# A minibinder against a cyanobacterial methyltransferase domain protein

The target is a methyltransferase type 11 domain-containing protein from Cyanobacteriota.

Target sequence: MAVLEDWQRSKLDPSDDALFYDYPRFVTHVDAGFIGQLTDLYRRYLQPQTRILDLMSSWVSHLPPEMDFAHVEGHGMNAQELAANPRLDHFFVQNLNQNPLLPFPDCTFDAALNAVSVQYLQQPEQVFAEVHRILKPQGLFIVSFSNRMFFQKAIQAWRDGSEAERVELVKRYFESVPGFEIVEVIQRPAPLGWLALLAGGDPFYAVVGRRTEA

Starting binder sequence: MTEEEKLEKNRELLKLLAKAFDTLFEIFKNEKIFKRKSGEELFDFYLSNLLVVYEDFMNKYGAEVNEKEALDVFFEKAKEHLKEIEEIKSQ

Co-folded model of the target and the binder:
């Protein structure tokens, strides 16, 4: 079921995303406080010796350093960034806005992760449906974000929304796919002020969904 | 590169950075979110996104630009833009 109107999918910079991401970026784009909360969230939900897809990944996956997985698959737009990520066992480059179909059989992964990147999906309904397909029953899709973005590449629906409305938008992405249930919604807005930002005050939002059907 | 060429490149990069910050601000002022948020909410939101521009710039040009001078441009532009946001929102 469509969540977005066509105009809501638009970007200020409509040029090919492959060109934007061709230059490698070895930055986290979120502060240490956010990263700590994300790693703790992963520690609560992920299990050792499971299969993980890190969707729209980069050079760091923020996975709990003490936890060993059977397989961690990385996806992203820049091979140099992905190759530098020590937690990935394998990776692939794919532009999900041109091809939202994931190159895996049904029921392949125990969990899929998307950190600080959902704002760039122009076809989130299809991507979320594909994530559902490749997850095993009871598999998790963990989506996290702050208020930071490459403003020119975020979709209009994201740029137009408040932080609360962005959380609701991601919930609607899950709800658009039959057989996802939302398990947890985390909303930790930052204290206001530039000093909080400099001291690691990025807000932390997450939506955890679970595949319920076989 | 000669020392003179390095100095000229640095000056050009600092101008490019300042222009990138001003461009972001003009885009930001035209977005629906600018009308919808209070001044305080806009400060944090805008600063977070200004940092994204700065970090991306330093990822591309950090080996060629003077880091202290680039950070000075960031803080100067942040103060300039936040003051303008405050003035607009106080009307």
């Amino acid at each position: 079921m469509a969540v977005l109107e066509d105009w809501q999918r638009s970007k200020l910079d409509p040029s090919d995303d492959a060109l934007f991401y061709d230059y490698p970026r070895f930055v986290t784009h979120v502060d240490a406080g956010f990263i700590g909360q994300l790693t703790d969230l992963y520690r609560r939900y992920l299990q050792p010796q499971t299969r993980i897809l890190d969707l729209m990944s980069s050079w760091v996956s923020h996975l709990p350093p003490e936890m060993d997985f059977a397989h961690v698959e990385g996806h992203g737009m820049n091979a140099q960034e992905l190759a530098a990520n020590p937690r990935l066992d394998h990776f692939f480059v794919q532009n999900l806005n041109q091809n939202p179909l994931l190159p895996f059989p049904d029921c392949t992964f125990d969990a899929a992760l998307n950190a600080v990147s959902v704002q760039y999906l122009q076809q989130p309904e299809q991507v979320f449906a594909e994530v559902h397909r490749i997850l095993k029953p009871q598999g998790l899709f963990i989506v996290s974000f702050s208020n930071r973005m490459f403003f020119q590449k975020a979709i209009q629906a994201w740029r137009d929304g408040s932080e609360a409305e962005r959380v609701e938008l991601v919930k609607r992405y899950f709800e658009s796919v039959p057989g996802f249930e939302i398990v947890e919604v985390i909303q930790r807005p930052a204290p206001l002020g530039w000093l909080a930002l400099l001291a690691g005050g990025d807000p932390f939002y997450a939506v955890v969904g679970r595949r319920t059907e076989a | 590169m000669t020392e003179e060429e390095k100095l000229e490149k640095n000056r050009e990069l600092l101008k490019l950075l300042a222009k990138a910050f001003d461009t972001l601000f003009e885009i930001f002022k035209n977005e629906k979110i600018f009308k919808r948020k209070s001044g305080e909410e806009l400060f944090d939101f805008y600063l977070s996104n200004l940092l994204v521009v700065y970090e991306d710039f330093m990822n591309k040009y950090g080996a060629e630009v003077n880091e202290k001078e680039a950070l000075d441009v960031f803080f100067e532009k942040a103060k300039e833009h936040l003051k303008e946001i405050e003035e607009i929102k106080s009307q």

All structures and effects described here are predicted, and none is measured.

## Helix 2 and the target loop around Met149

The first variant combines the binder replacements F45N and N49I, which in the calculations appear to compromise binding severely. In the template, meaning the best design so far, Phe45 rests against target Met149 and Phe151, while Asn49 hydrogen-bonds to the target backbone at Asn147 and Met149. The variant cannot be placed reliably. Losing either the aromatic ring or the amide could be responsible.

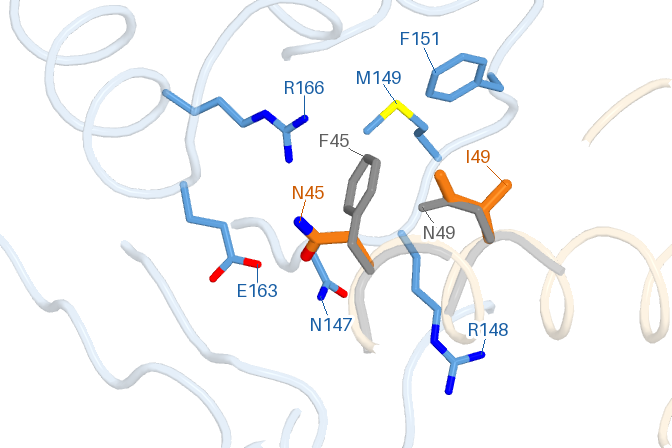
F45N and N49I laid onto the template's pose, with old side chains gray, new ones orange and target residues, including Asn147, Met149 and Phe151, blue. These views use one predicted model apiece and draw its polar contacts as dashes; only those that persist from model to model count as bonds in the text.

Carrying E40I and V52L, the modeled complex appears less stable than the template. Binder Glu40 originally touches target Leu192, and Val52 fits against target Arg148, Met149 and Phe150. No dependable pose emerges. The longer leucine may crowd that loop, but its effect cannot be separated from that of E40I.

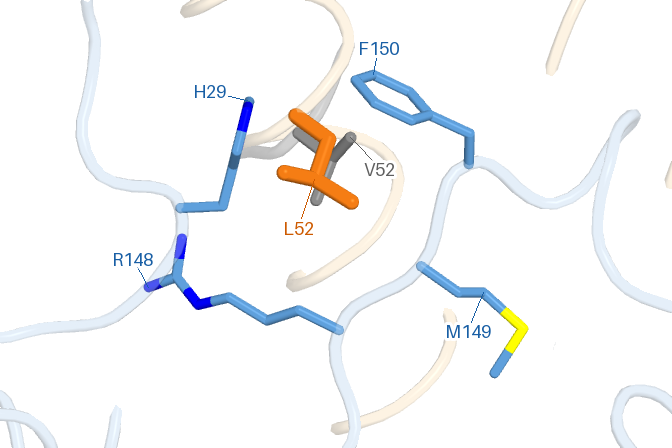
V52L beside target Arg148, Met149 and Phe150.

When E40Q and N49H are modeled, the complex is destabilized. One replacement removes a charge near target Leu192, and the other puts a ring in place of the binder's backbone-binding amide. Histidine may be unable to reproduce that geometry, although the variant's position is too uncertain to tell.

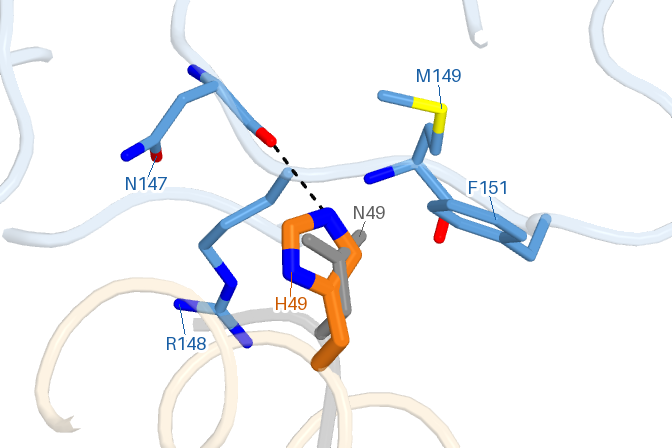
N49H beside target Asn147, Met149 and Phe151.

The binder is next altered by I27D and N49Q, and its predicted grip tightens. Gln49 keeps the hydrogen bonding to the backbone of target Asn147 and Met149, presumably because it retains an amide. On helix 1, Asp27 meets target Leu12, whereas Ile27 lay against target Phe151, which binder Phe28 now touches. Binder Glu40 and Ser48 lose their respective contacts with target Leu192 and Asn147. Neither replacement can be credited alone, and both enter the template.

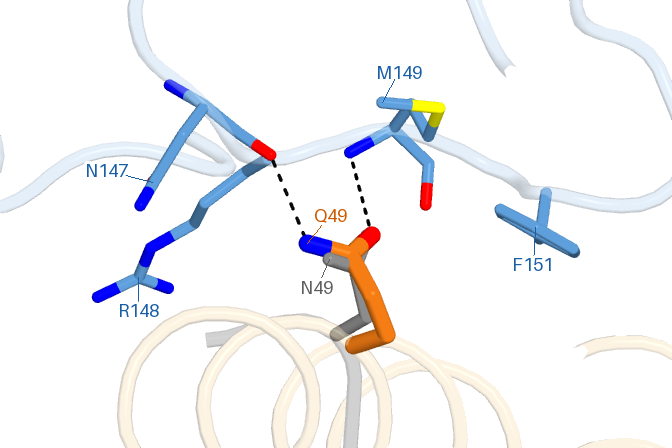
N49Q beside target Asn147, Met149 and Phe151.

## The flanks near target Asp160, Arg25 and Leu12

I33R, in the loop between binder helices 1 and 2, is expected to weaken the complex greatly. Ile33 hydrogen-bonds through its backbone to target Asp160, and the arginine variant finds no reliable pose. Although that aspartate might seem to invite a positive charge, target Arg159 and Arg166 are also nearby and may repel it.

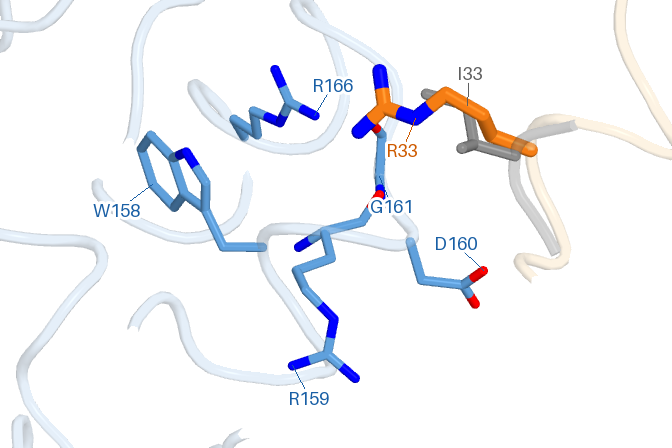
I33R laid onto the template's pose, near target Arg159, Asp160 and Arg166.

According to the calculations, D56Q appears to compromise binding severely. Asp56, on helix 2, lies against target Arg25 and Phe150 and forms a salt bridge with the arginine. Glutamine is longer and uncharged, and the variant's placement is uncertain. This lone replacement suggests that the charge pair is an important anchor.

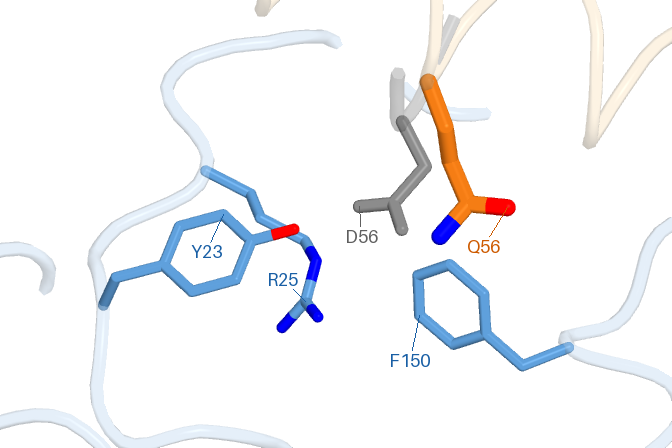
D56Q beside target Tyr23, Arg25 and Phe150.

With D27L, the computed complex appears about as stable as the template. Leucine touches target Leu12 as aspartate does, while binder Phe28 loses contact with target Phe151. The acid thus seems dispensable at this stage, hinting that N49Q mattered more in the earlier pair. The template keeps Asp27.

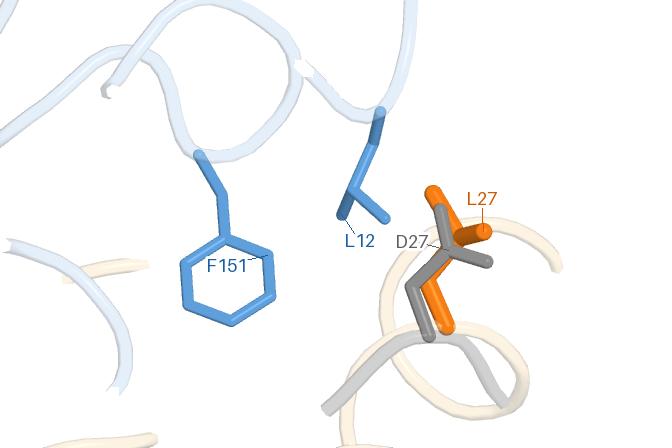
D27L beside target Leu12 and Phe151.

When D27N and K60W are modeled together, the complex is strongly destabilized. Binder Asp27 and Lys60 touch target Leu12 and Tyr23, respectively, but no trustworthy pose shows what their replacements do. Since position 27 tolerates losing its charge, the bulky tryptophan on helix 2 is the likelier cause, though an unproven one.

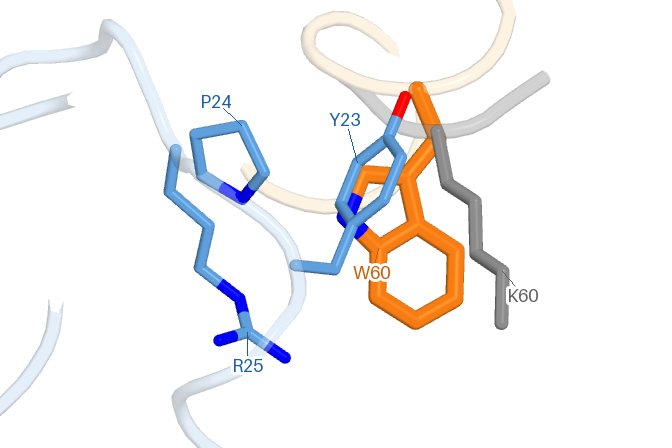
K60W beside target Tyr23, Pro24 and Arg25.

The binder's loop is altered by I33F, and the predicted hold on the target becomes firmer. Where isoleucine offered a backbone hydrogen bond, phenylalanine lies against target Phe151 and Arg159. An aromatic ring plausibly suits both a neighboring ring and arginine's flat, cationic group. Binder Arg36 switches its salt bridge from target Glu165 to Asp160, which binder Lys32 leaves, and binder Gln49 gains contact with target Phe151. Phe33 joins the template.

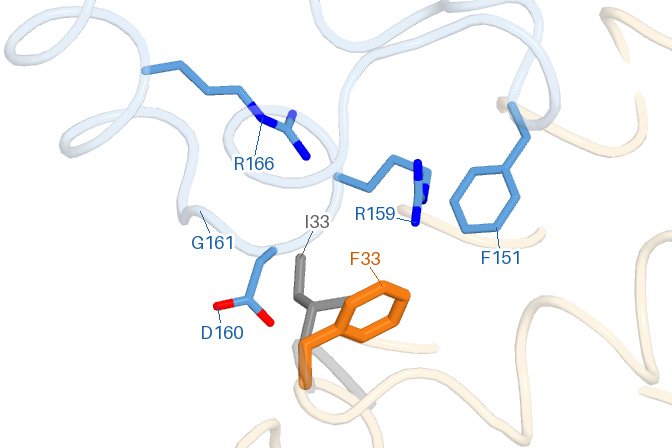
I33F beside target Phe151, Arg159 and Asp160.

## Aromatic contacts and salt bridges

The pair L47R and L82K is expected to weaken the complex. Leu47, on helix 2, rests on target Trp194, whereas arginine only grazes target Leu197. Position 82, on helix 3, has no lasting target contact in either form. Lost hydrophobic packing probably outweighs the contacts gained elsewhere along helix 2, although Lys82 could also disturb the binder's fold.

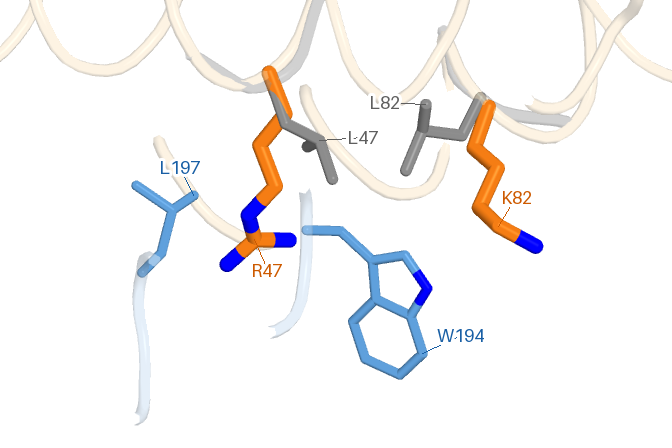
L47R and L82K, shown with target Trp194 and Leu197.

In the calculations, F33Q with K60A appears to compromise binding severely. Gln33 touches target Asp160 and hydrogen-bonds to its backbone, but gives up the ring's contacts with target Phe151 and Arg159. Binder Phe28 and Gln49 also leave Phe151. Ala60 still touches target Tyr23, without the backbone hydrogen bond that Lys60 made. Uncovering Phe151 is a plausible cost, though either replacement may contribute.

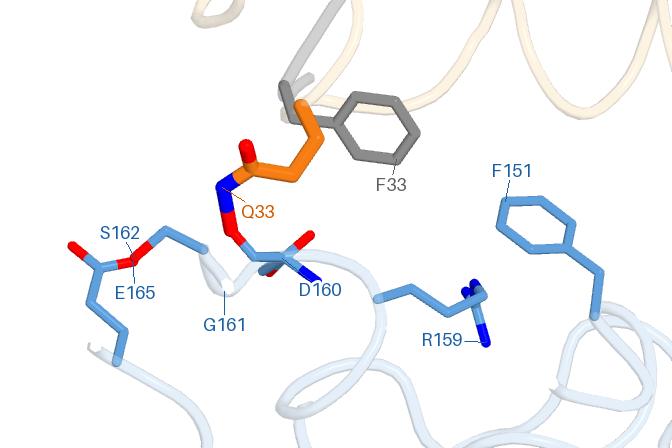
F33Q beside target Phe151, Arg159 and Asp160.

Carrying E40D and E55W, the modeled complex appears far less stable than the template. Neither acid at binder position 40 engages the target steadily. Glu55, on helix 2, forms a salt bridge with target Arg148, whereas tryptophan leans on target Arg25. The binder shifts, gaining helix 1 contacts but separating its Phe33 from target Arg159 and its Phe45 from target Phe151. The salt bridge may therefore help keep the interface aligned.

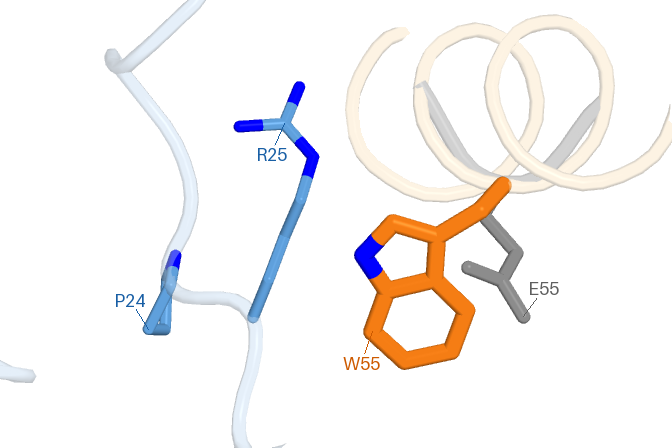
E55W near target Pro24 and Arg25, with the old binder laid onto the new pose.

When D27R and K37L are modeled, the complex is greatly destabilized. In this template, Asp27 touches target Leu12 and hydrogen-bonds to target Gln152, while arginine merely brushes Gln152. Binder loop position 37 has no steady partner before or after. Binder Arg36 returns from target Asp160 to Glu165, and binder Asp56 loses its packing against target Arg25. A long cation may fit poorly at position 27, but a change in the loop cannot be excluded.

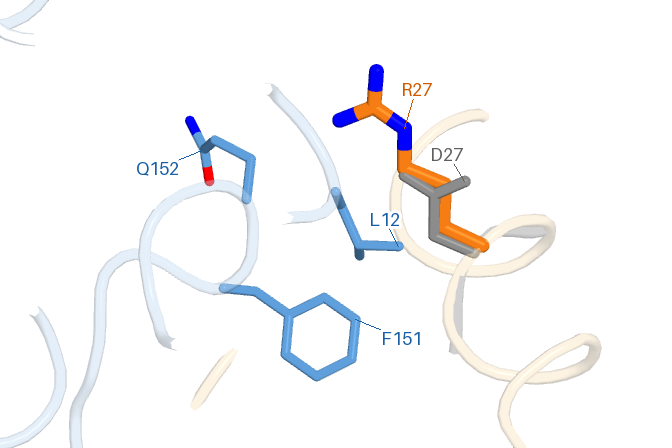
D27R beside target Leu12, Phe151 and Gln152.

## Helical positions facing target Asn147, Tyr23 and Phe151

The binder is altered by S48Q on helix 2, and its predicted grip tightens. Serine makes no persistent target contact in the template. Glutamine hydrogen-bonds to target Asn147 and lies against target Leu197, so its extra length apparently spans a gap. Gln48 is carried forward.

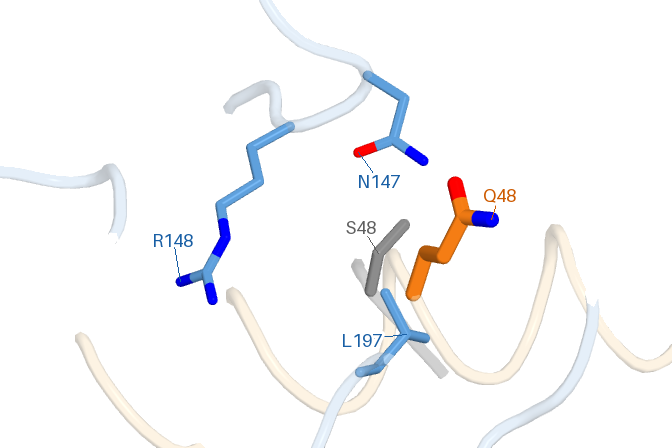
S48Q beside target Asn147, Arg148 and Leu197.

Together, V53A and K60R on helix 2 are expected to strengthen the complex. Position 53 has no steady target contact either way, arginine touches target Tyr23 as lysine did, and binder Asp44 loses its hydrogen bond to the backbone of target Gly193. These contacts do not explain the gain. Both replacements enter the template.

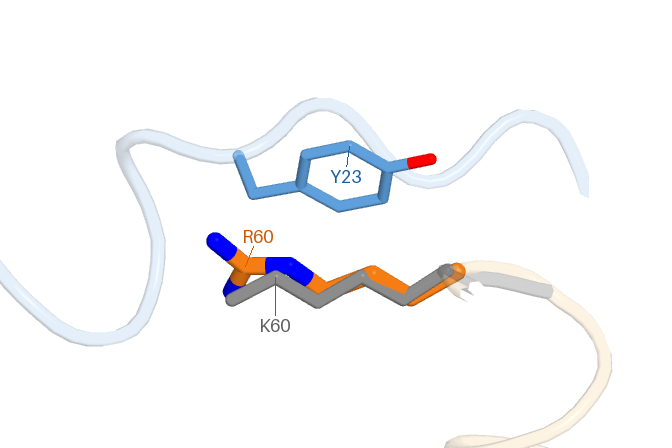
K60R beside target Tyr23.

As computed, D27I with Q49N appears to compromise binding severely. Both restore starting residues. Ile27 keeps contact with target Leu12 but loses the hydrogen bond to target Gln152, while Asn49 still touches target Phe151. New contacts around target Leu192 and Gly193 do not compensate. The lost bond may matter, but the earlier neutrality of D27L suggests a role for the shorter amide at position 49.

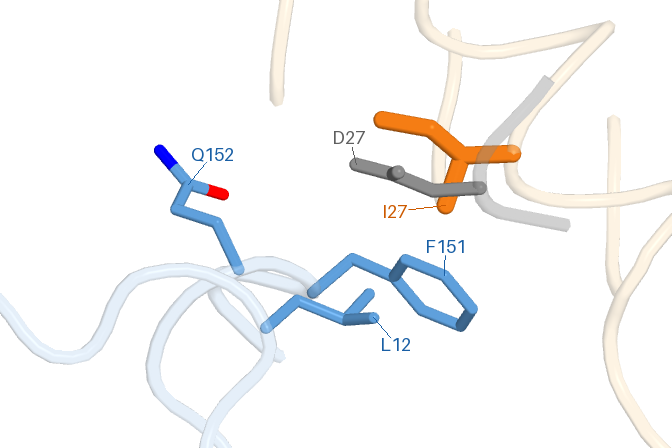
D27I beside target Leu12, Phe151 and Gln152.

## The assembled interface

The best design carries I27D, I33F, S48Q, N49Q, V53A and K60R. It is predicted to bind far better than the starting design, with a confidently modeled interface.

Final binder sequence: MTEEEKLEKNRELLKLLAKAFDTLFEDFKNEKFFKRKSGEELFDFYLQQLLVAYEDFMNRYGAEVNEKEALDVFFEKAKEHLKEIEEIKSQ

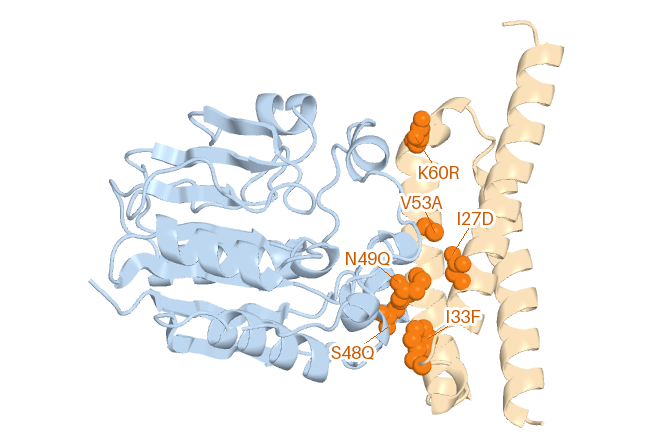
The final complex, with the target pale blue, the binder pale orange and side chains that differ from the start as orange spheres.

The predictions favor a binder that surrounds target Phe151 with nonpolar side chains, here Leu24, Phe28, Phe33 and Phe45, with the ring at position 33 also meeting target Arg159. On helix 2, they favor glutamine at 48 to reach target Asn147. Paired replacements give less direct support to glutamine at 49, leucine at 47 against target Trp194, valine at 52 against target Phe150, and alanine at 53 together with arginine at 60.

Complementary charges border this center: binder Glu31, Arg36, Glu55 and Asp56 pair with target Arg159, Asp160, Arg148 and Arg25, respectively. Binder position 27 accepts aspartate or leucine where the two are compared.

The predictions most clearly disfavor arginine at 33 and glutamine in place of the acid at 56. With less certainty, because each comes with another replacement, they also argue against arginine at 27 or 47, glutamine at 33, asparagine at 45, isoleucine or histidine at 49, and tryptophan at 55 or 60.